# A minibinder against the helix and sheet surface of RraB

The binder covered a surface of RraB, a bacterial inhibitor of ribonuclease E, made up of a helix bearing exposed arginines, a neighbouring sheet with several aspartates, and the adjoining loops.

Target sequence: MIDLPDDENGDVLRRMVARGDDLSRPRIVDFTQVFPTEAAARAFAAKAEADGLFAVVAMTETAENLPWDVVIEHAIAPSHAAVTALELQLAAMAESFGGRADGWGCESVIGDEPLQRPLR

Starting binder sequence: NEDLEEVPVKIDIYEDEDGDIVINFELVEYKDDEEFKKELKKLFKEVAEKLKKNKSVLEKLKRELYLLQRGLPGRSPKGIVKKLRRRIFRVLR

All structures and changes in binding described here came from computation, not experiment. Each round made one or more substitutions in the working design, the best binder up to that point.

## The binder's second and third helices

Round 1 changed Arg75 to Leu, in the loop between these helices, and Arg90 to Ile, in the third helix. With both made, predicted recognition of the target deteriorated sharply. Arg75 had formed a salt bridge with the target's Asp30 and rested against its Trp104 and Gly105, while Arg90 had bonded to the target's Thr60 and Asp69. Hydrophobic side chains cannot replace such polar bonds, but the variant could not be placed reliably, and neither substitution could be blamed alone.

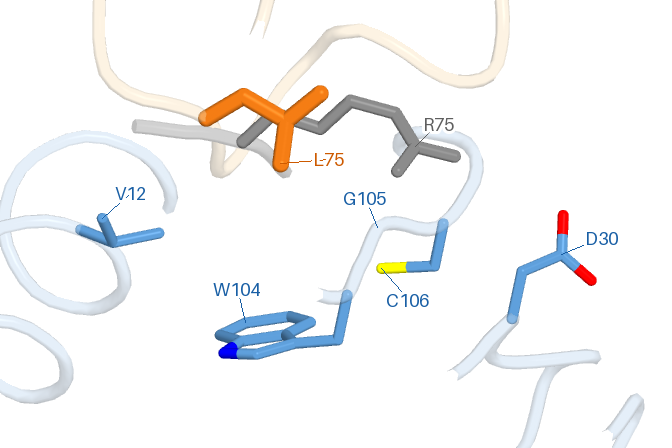
Arg75 to Leu near the target's Asp30, Trp104 and Gly105, with the old side chain gray, the new one orange and target residues blue. Only one of the repeated predictions is pictured each time, with dashes for its possible hydrogen bonds; the discussion ignores those that don't recur across predictions.

Round 2 combined Arg70 to Tyr, in the second helix, with Arg93 to Leu, at the C-terminus. With these present, the binder's modelled hold loosened. Arg70 had hydrogen-bonded to the target's Gln116, and Arg93 had only grazed its Met59 and Glu61. Losing positive charge against an acidic protein may have mattered, although the variant's position was too uncertain to tell.

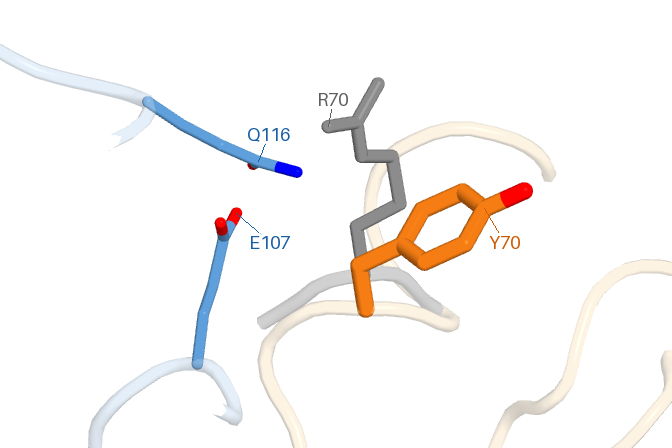
Arg70 to Tyr near the target's Glu107 and Gln116, with the variant laid onto the earlier design's pose.

In round 3, the Phe89 to Leu variant was predicted to bind less favorably than the working design. Phe89, in the third helix, had brushed the target's Thr62, whereas the smaller leucine made no lasting contact. Farther away, the backbone of binder Pro73 lost its hydrogen bond to the target's Arg19, suggesting that the ring had helped seat the binder.

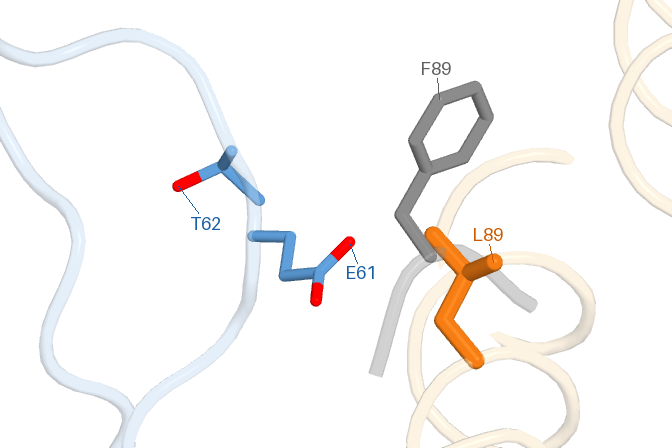
Phe89 to Leu beside the target's Glu61 and Thr62.

Gly74 to Glu, applied in round 4, yielded a far looser predicted binder. At the end of the second helix, Gly74 had made a main-chain hydrogen bond with the target's Cys106. So close an approach probably left no room for glutamate, and no dependable binding arrangement emerged. The starting sequence remained the working design.

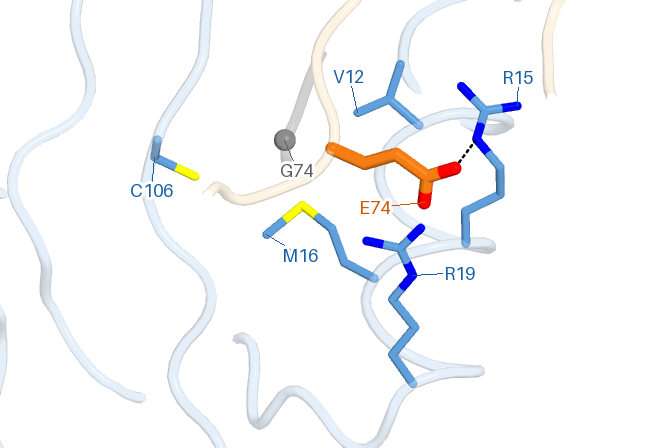
Gly74 to Glu among the target's Val12, Arg15, Met16, Arg19 and Cys106.

## The connecting loop and the binder's first and third helices

When Arg75 to Ser was made in round 5, predicted recognition improved greatly. The old contacts with the target's Asp30, Trp104 and Gly105 gave way to a hydrogen bond from the serine backbone to the target's Arg15. The binder settled differently, with its Pro8 and Glu29 lying against Arg15 and its Tyr30 hydrogen-bonding to it. Removing a long side chain seemed to permit a fit worth more than the salt bridge. Ser75 was carried forward.

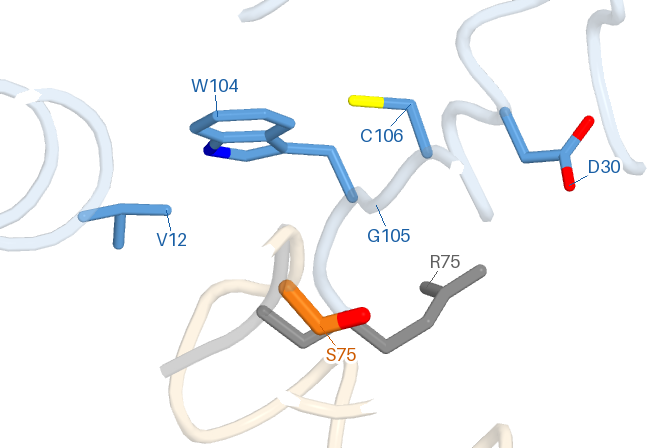
Arg75 to Ser near the target's Val12, Asp30, Trp104 and Gly105.

With Glu46 to Phe present in round 6, the computed hold loosened. Glu46, in the first helix, had lightly contacted the target's Glu61 and Thr62, and phenylalanine found no stable partner on that polar loop. Binder Arg85 also lost its contacts with the target's Thr60 and Glu61, and binder Arg86 its hydrogen bond to Thr32, so the cost may have been indirect.

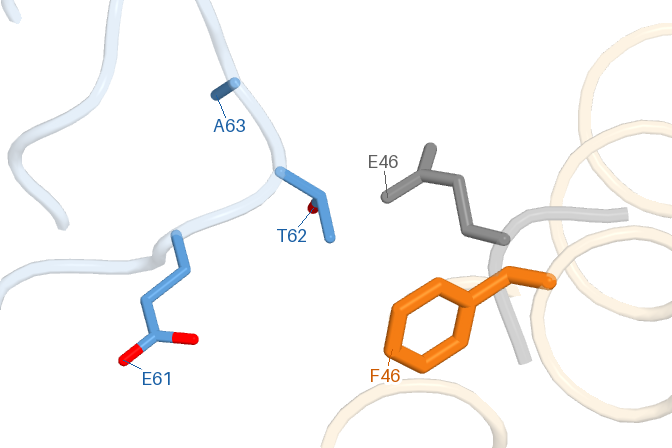
Glu46 to Phe beside the target's Glu61, Thr62 and Ala63.

In round 7, the modelled Pro77 to Gln variant bound far less favorably than the working design. Pro77 began the third helix and leaned on the target's Glu8. Glutamine replaced that packing with a backbone hydrogen bond to the same residue. The contacts hardly explained so large a loss, but proline's rigid ring may have fixed the turn into the helix.

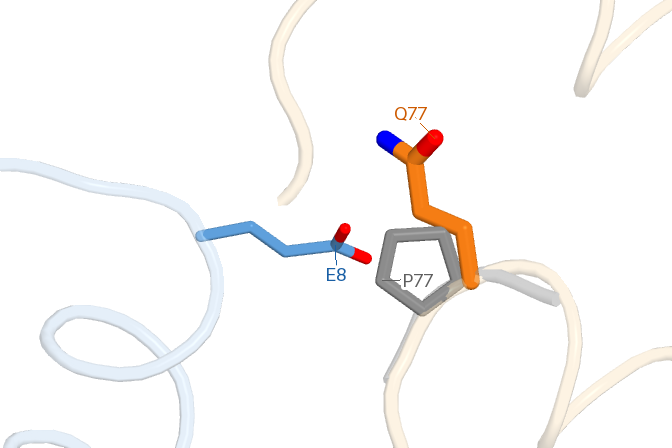
Pro77 to Gln next to the target's Glu8.

## Facing the target's Arg15 and Arg19

Pro73 to Ile, applied to the second helix in round 8, yielded a tighter predicted binder. Proline had rested on the target's Arg19 while its backbone bonded to Arg15. Isoleucine kept both interactions and extended the packing to the target's Arg15, Met16 and Ser108. Its branched, nonpolar side chain plausibly suited the methionine and the hydrocarbon stems of the arginines. Ile73 joined Ser75 in the working design.

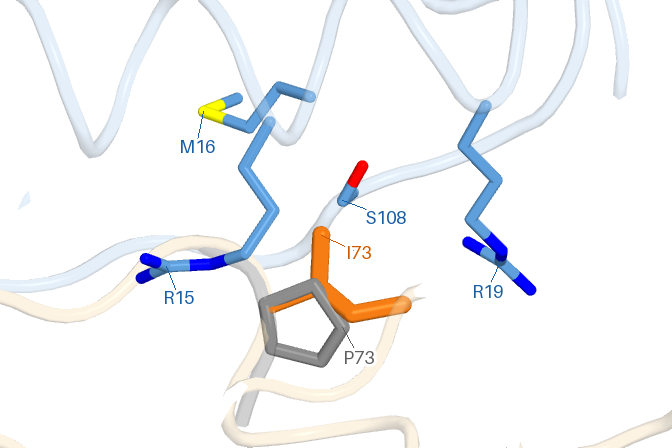
Pro73 to Ile among the target's Arg15, Met16, Arg19 and Ser108.

When Glu29 to Asp was made in round 9, predicted recognition deteriorated. Either acid at this loop position lay against the target's Arg15 and formed a salt bridge with it. With aspartate, however, Arg15 lost its packing with binder Pro8 and its hydrogen bond to the Ile73 backbone. The shorter side chain may have kept the charge pair at the expense of the surrounding fit.

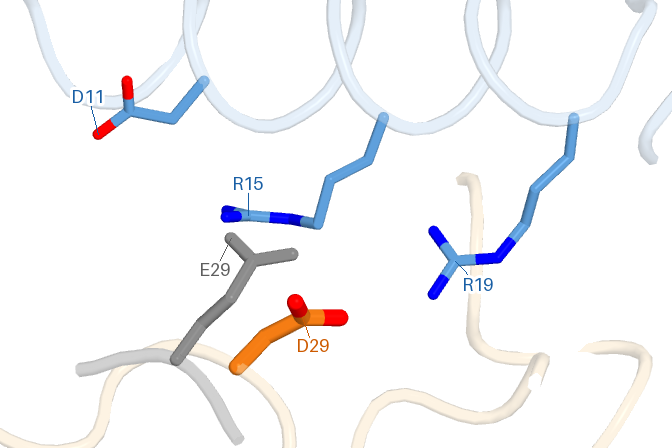
Glu29 to Asp near the target's Asp11, Arg15 and Arg19.

With Ile73 to Trp present in round 10, the modelled hold loosened greatly. Tryptophan still touched the target's Arg19 and Ser108 and added a main-chain bond to Cys106, but it gave up isoleucine's contacts with Arg15 and Met16. The binder moved, and its Pro8, Glu29 and Tyr30 each lost an interaction with Arg15. The indole was probably too bulky for the site.

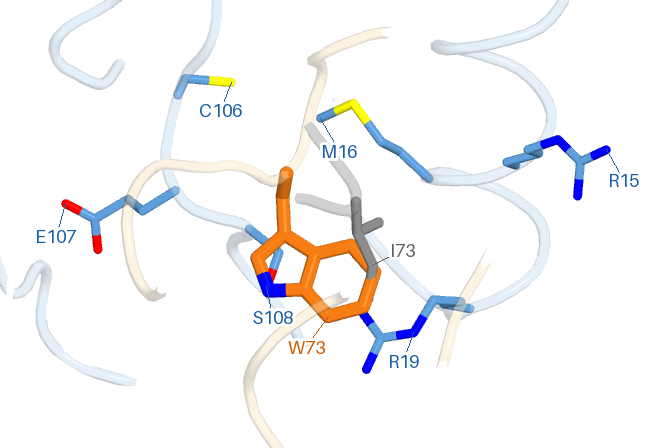
Ile73 to Trp among the target's Arg15, Met16, Arg19, Cys106 and Ser108.

In round 11, the Ser75 to Ala variant was computed to bind about as favorably as the working design. Alanine made the same backbone hydrogen bond to the target's Arg15, which implied that small size mattered more in this loop than the hydroxyl. Serine was retained.

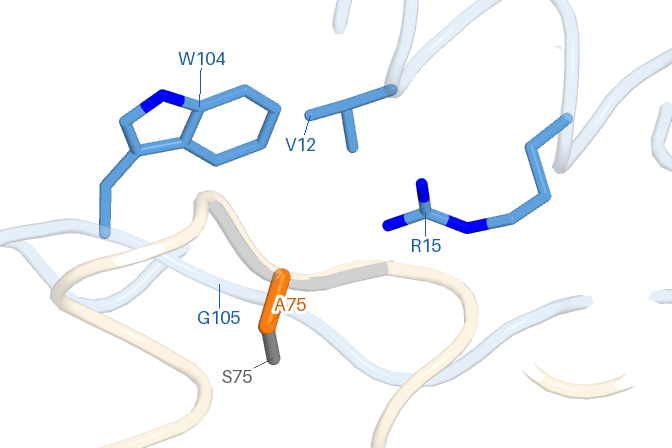
Ser75 to Ala near the target's Val12, Arg15, Trp104 and Gly105.

Ile73 to Glu, applied in round 12, yielded a much looser predicted binder. An acid might seem a natural partner for the target's Arg15 and Arg19, yet the variant had no well-defined placement. Isoleucine's contacts there and with Met16 suggested that the site wanted nonpolar packing, where a partly buried charge would be costly.

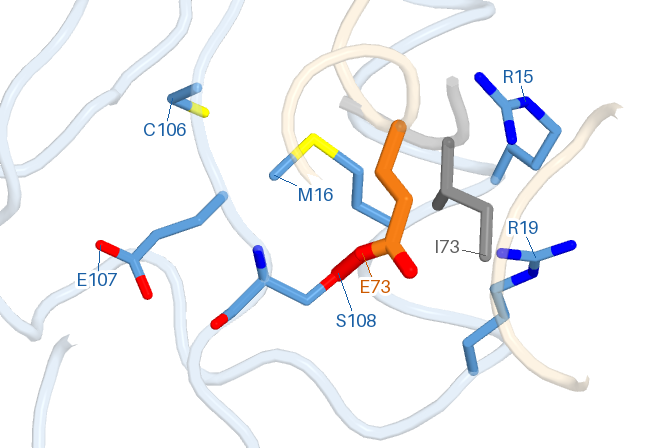
Ile73 to Glu among the target's Arg15, Met16, Arg19 and Ser108.

Round 13 paired Glu29 to Asp with Lys41 to Glu, in the first helix. With both made, predicted recognition deteriorated. Neither residue at position 41 engaged the target consistently. Asp29 again kept the salt bridge to the target's Arg15 while binder Pro8 lost contact with it, and Ile73 slipped off the target's Ser108. Aspartate alone had already been unfavorable, and the charge reversal did not rescue it.

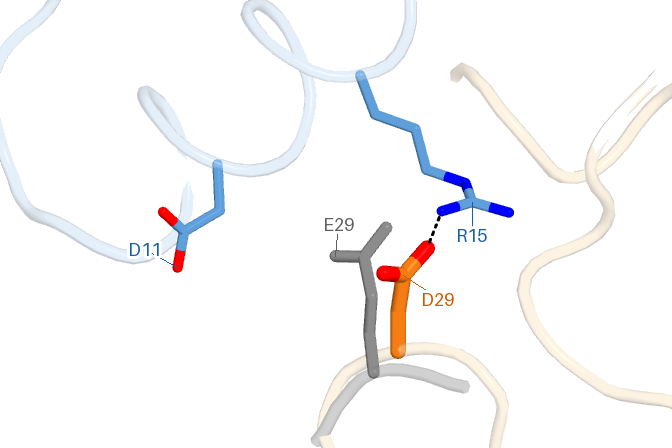
Glu29 to Asp beside the target's Asp11 and Arg15.

## The target's sheet and the rim of the interface

Round 14 combined Leu72 to Gly, in the second helix, with Lys82 to Ser, in the third. With these present, the predicted hold tightened. Leu72 had only skimmed the target's Arg15, whereas the glycine backbone hydrogen-bonded to it. Lys82 had formed salt bridges with the target's Asp69 and Asp102, and serine instead bonded to the Asp102 backbone. Binder Ile73 gave up its packing against Arg15 and Met16. Smaller side chains may have allowed closer backbone contact, but neither substitution was tested alone. Both were carried forward.

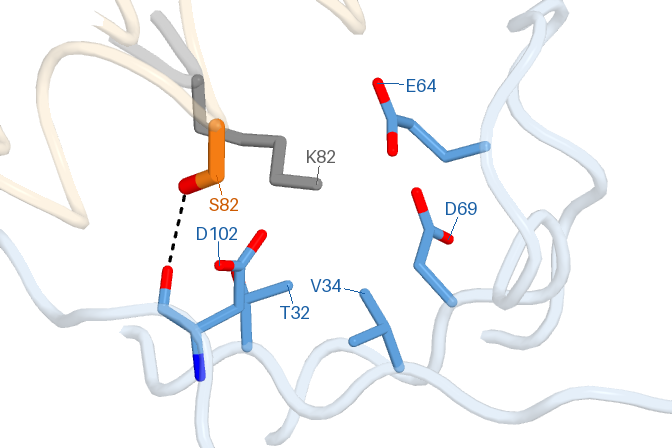
Lys82 to Ser near the target's Thr32, Asp69 and Asp102.

In round 15, the modelled Ser82 to Arg variant bound far less favorably than the working design. In place of serine's bond to the target's Asp102 backbone, arginine formed salt bridges with Glu64, Asp69 and Asp102, bonded to the Leu66 backbone and lay against Val34 and Thr60. However, the binder was displaced, and its Pro8 and Tyr30 lost the target's Arg15. Reaching into the acidic patch apparently compromised the fit at the target's helix.

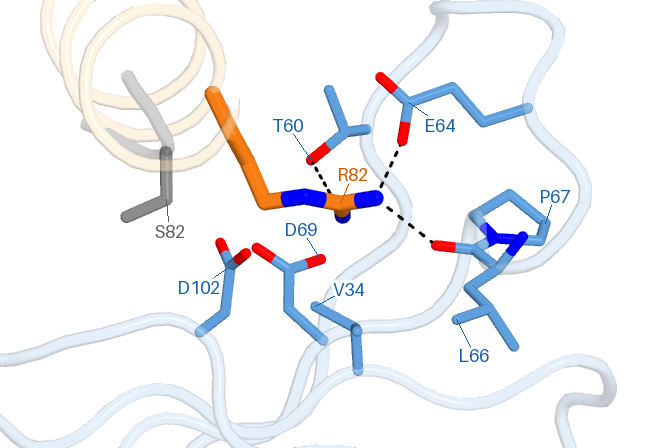
Ser82 to Arg near the target's Val34, Thr60, Glu64, Asp69 and Asp102.

Glu6 to Asn, applied in round 16, yielded a far looser predicted binder. Glu6, in the N-terminal loop, had lain against the target's Arg19 and formed a salt bridge with it. The shorter, neutral asparagine touched the target's Ile110 instead, and binder Pro8 and Tyr30 lost their existing contacts with Arg15. The acid had probably tethered this loop.

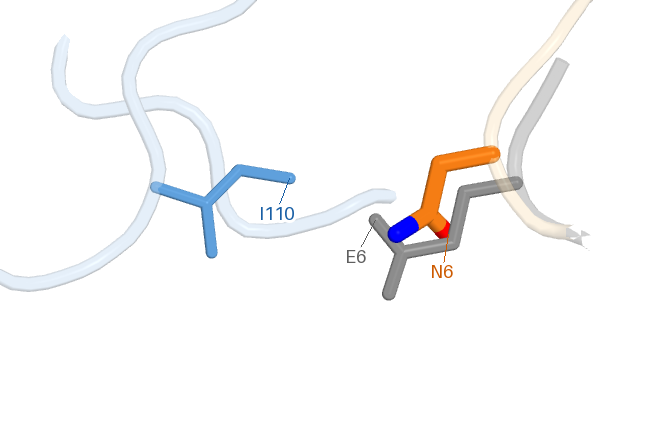
Glu6 to Asn near the target's Ile110, with the old binder laid onto the new pose.

## What the target wants from a binder

The best design came from round 14 and carried Leu72 to Gly, Pro73 to Ile, Arg75 to Ser and Lys82 to Ser. It was predicted to bind far better than the start, with a confidently modelled interface.

Final binder sequence: NEDLEEVPVKIDIYEDEDGDIVINFELVEYKDDEEFKKELKKLFKEVAEKLKKNKSVLEKLKRELYLLQRGGIGSSPKGIVSKLRRRIFRVLR

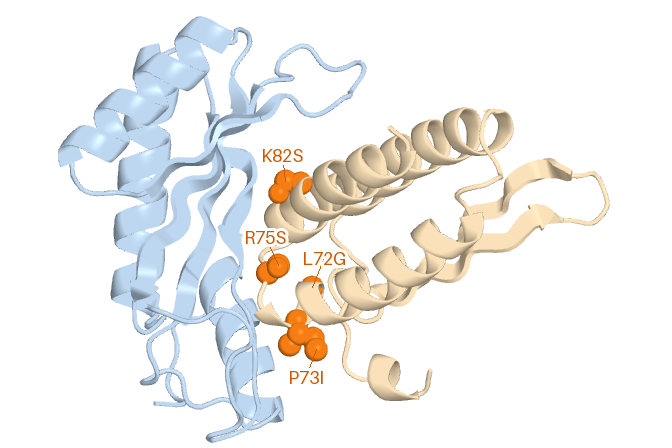
The whole final complex, with the target pale blue, the binder pale orange and side chains that differ from the start as orange spheres.

The predictions favored a binder organized around the target's Arg15, which bonded to the backbones of binder residues 72, 73 and 75 and met Pro8, Glu29 and Tyr30. They preferred glutamate at 29, and at 6 to pair with the target's Arg19. The central stretch favored a medium-sized hydrophobic residue at 73, glycine at 74, serine or alanine at 75 and proline at 77, with the main chain at 74 and 76 bonding to the target's Cys106 and Trp104. Gly72 and Ser82 were supported only as a pair.

Across the sheet, the final model retained salt bridges from binder Lys83 and Arg86 to the target's Asp30 and Asp69, although those positions were never varied. At the periphery, Glu46 and Phe89 were preferred to the alternatives tried.

The predictions disfavored tryptophan or glutamate at 73, glutamate at 74, arginine at 75 or 82, and shorter replacements for the glutamates at 6 and 29. Extra salt bridges did not compensate for disturbing the fit around the target's Arg15.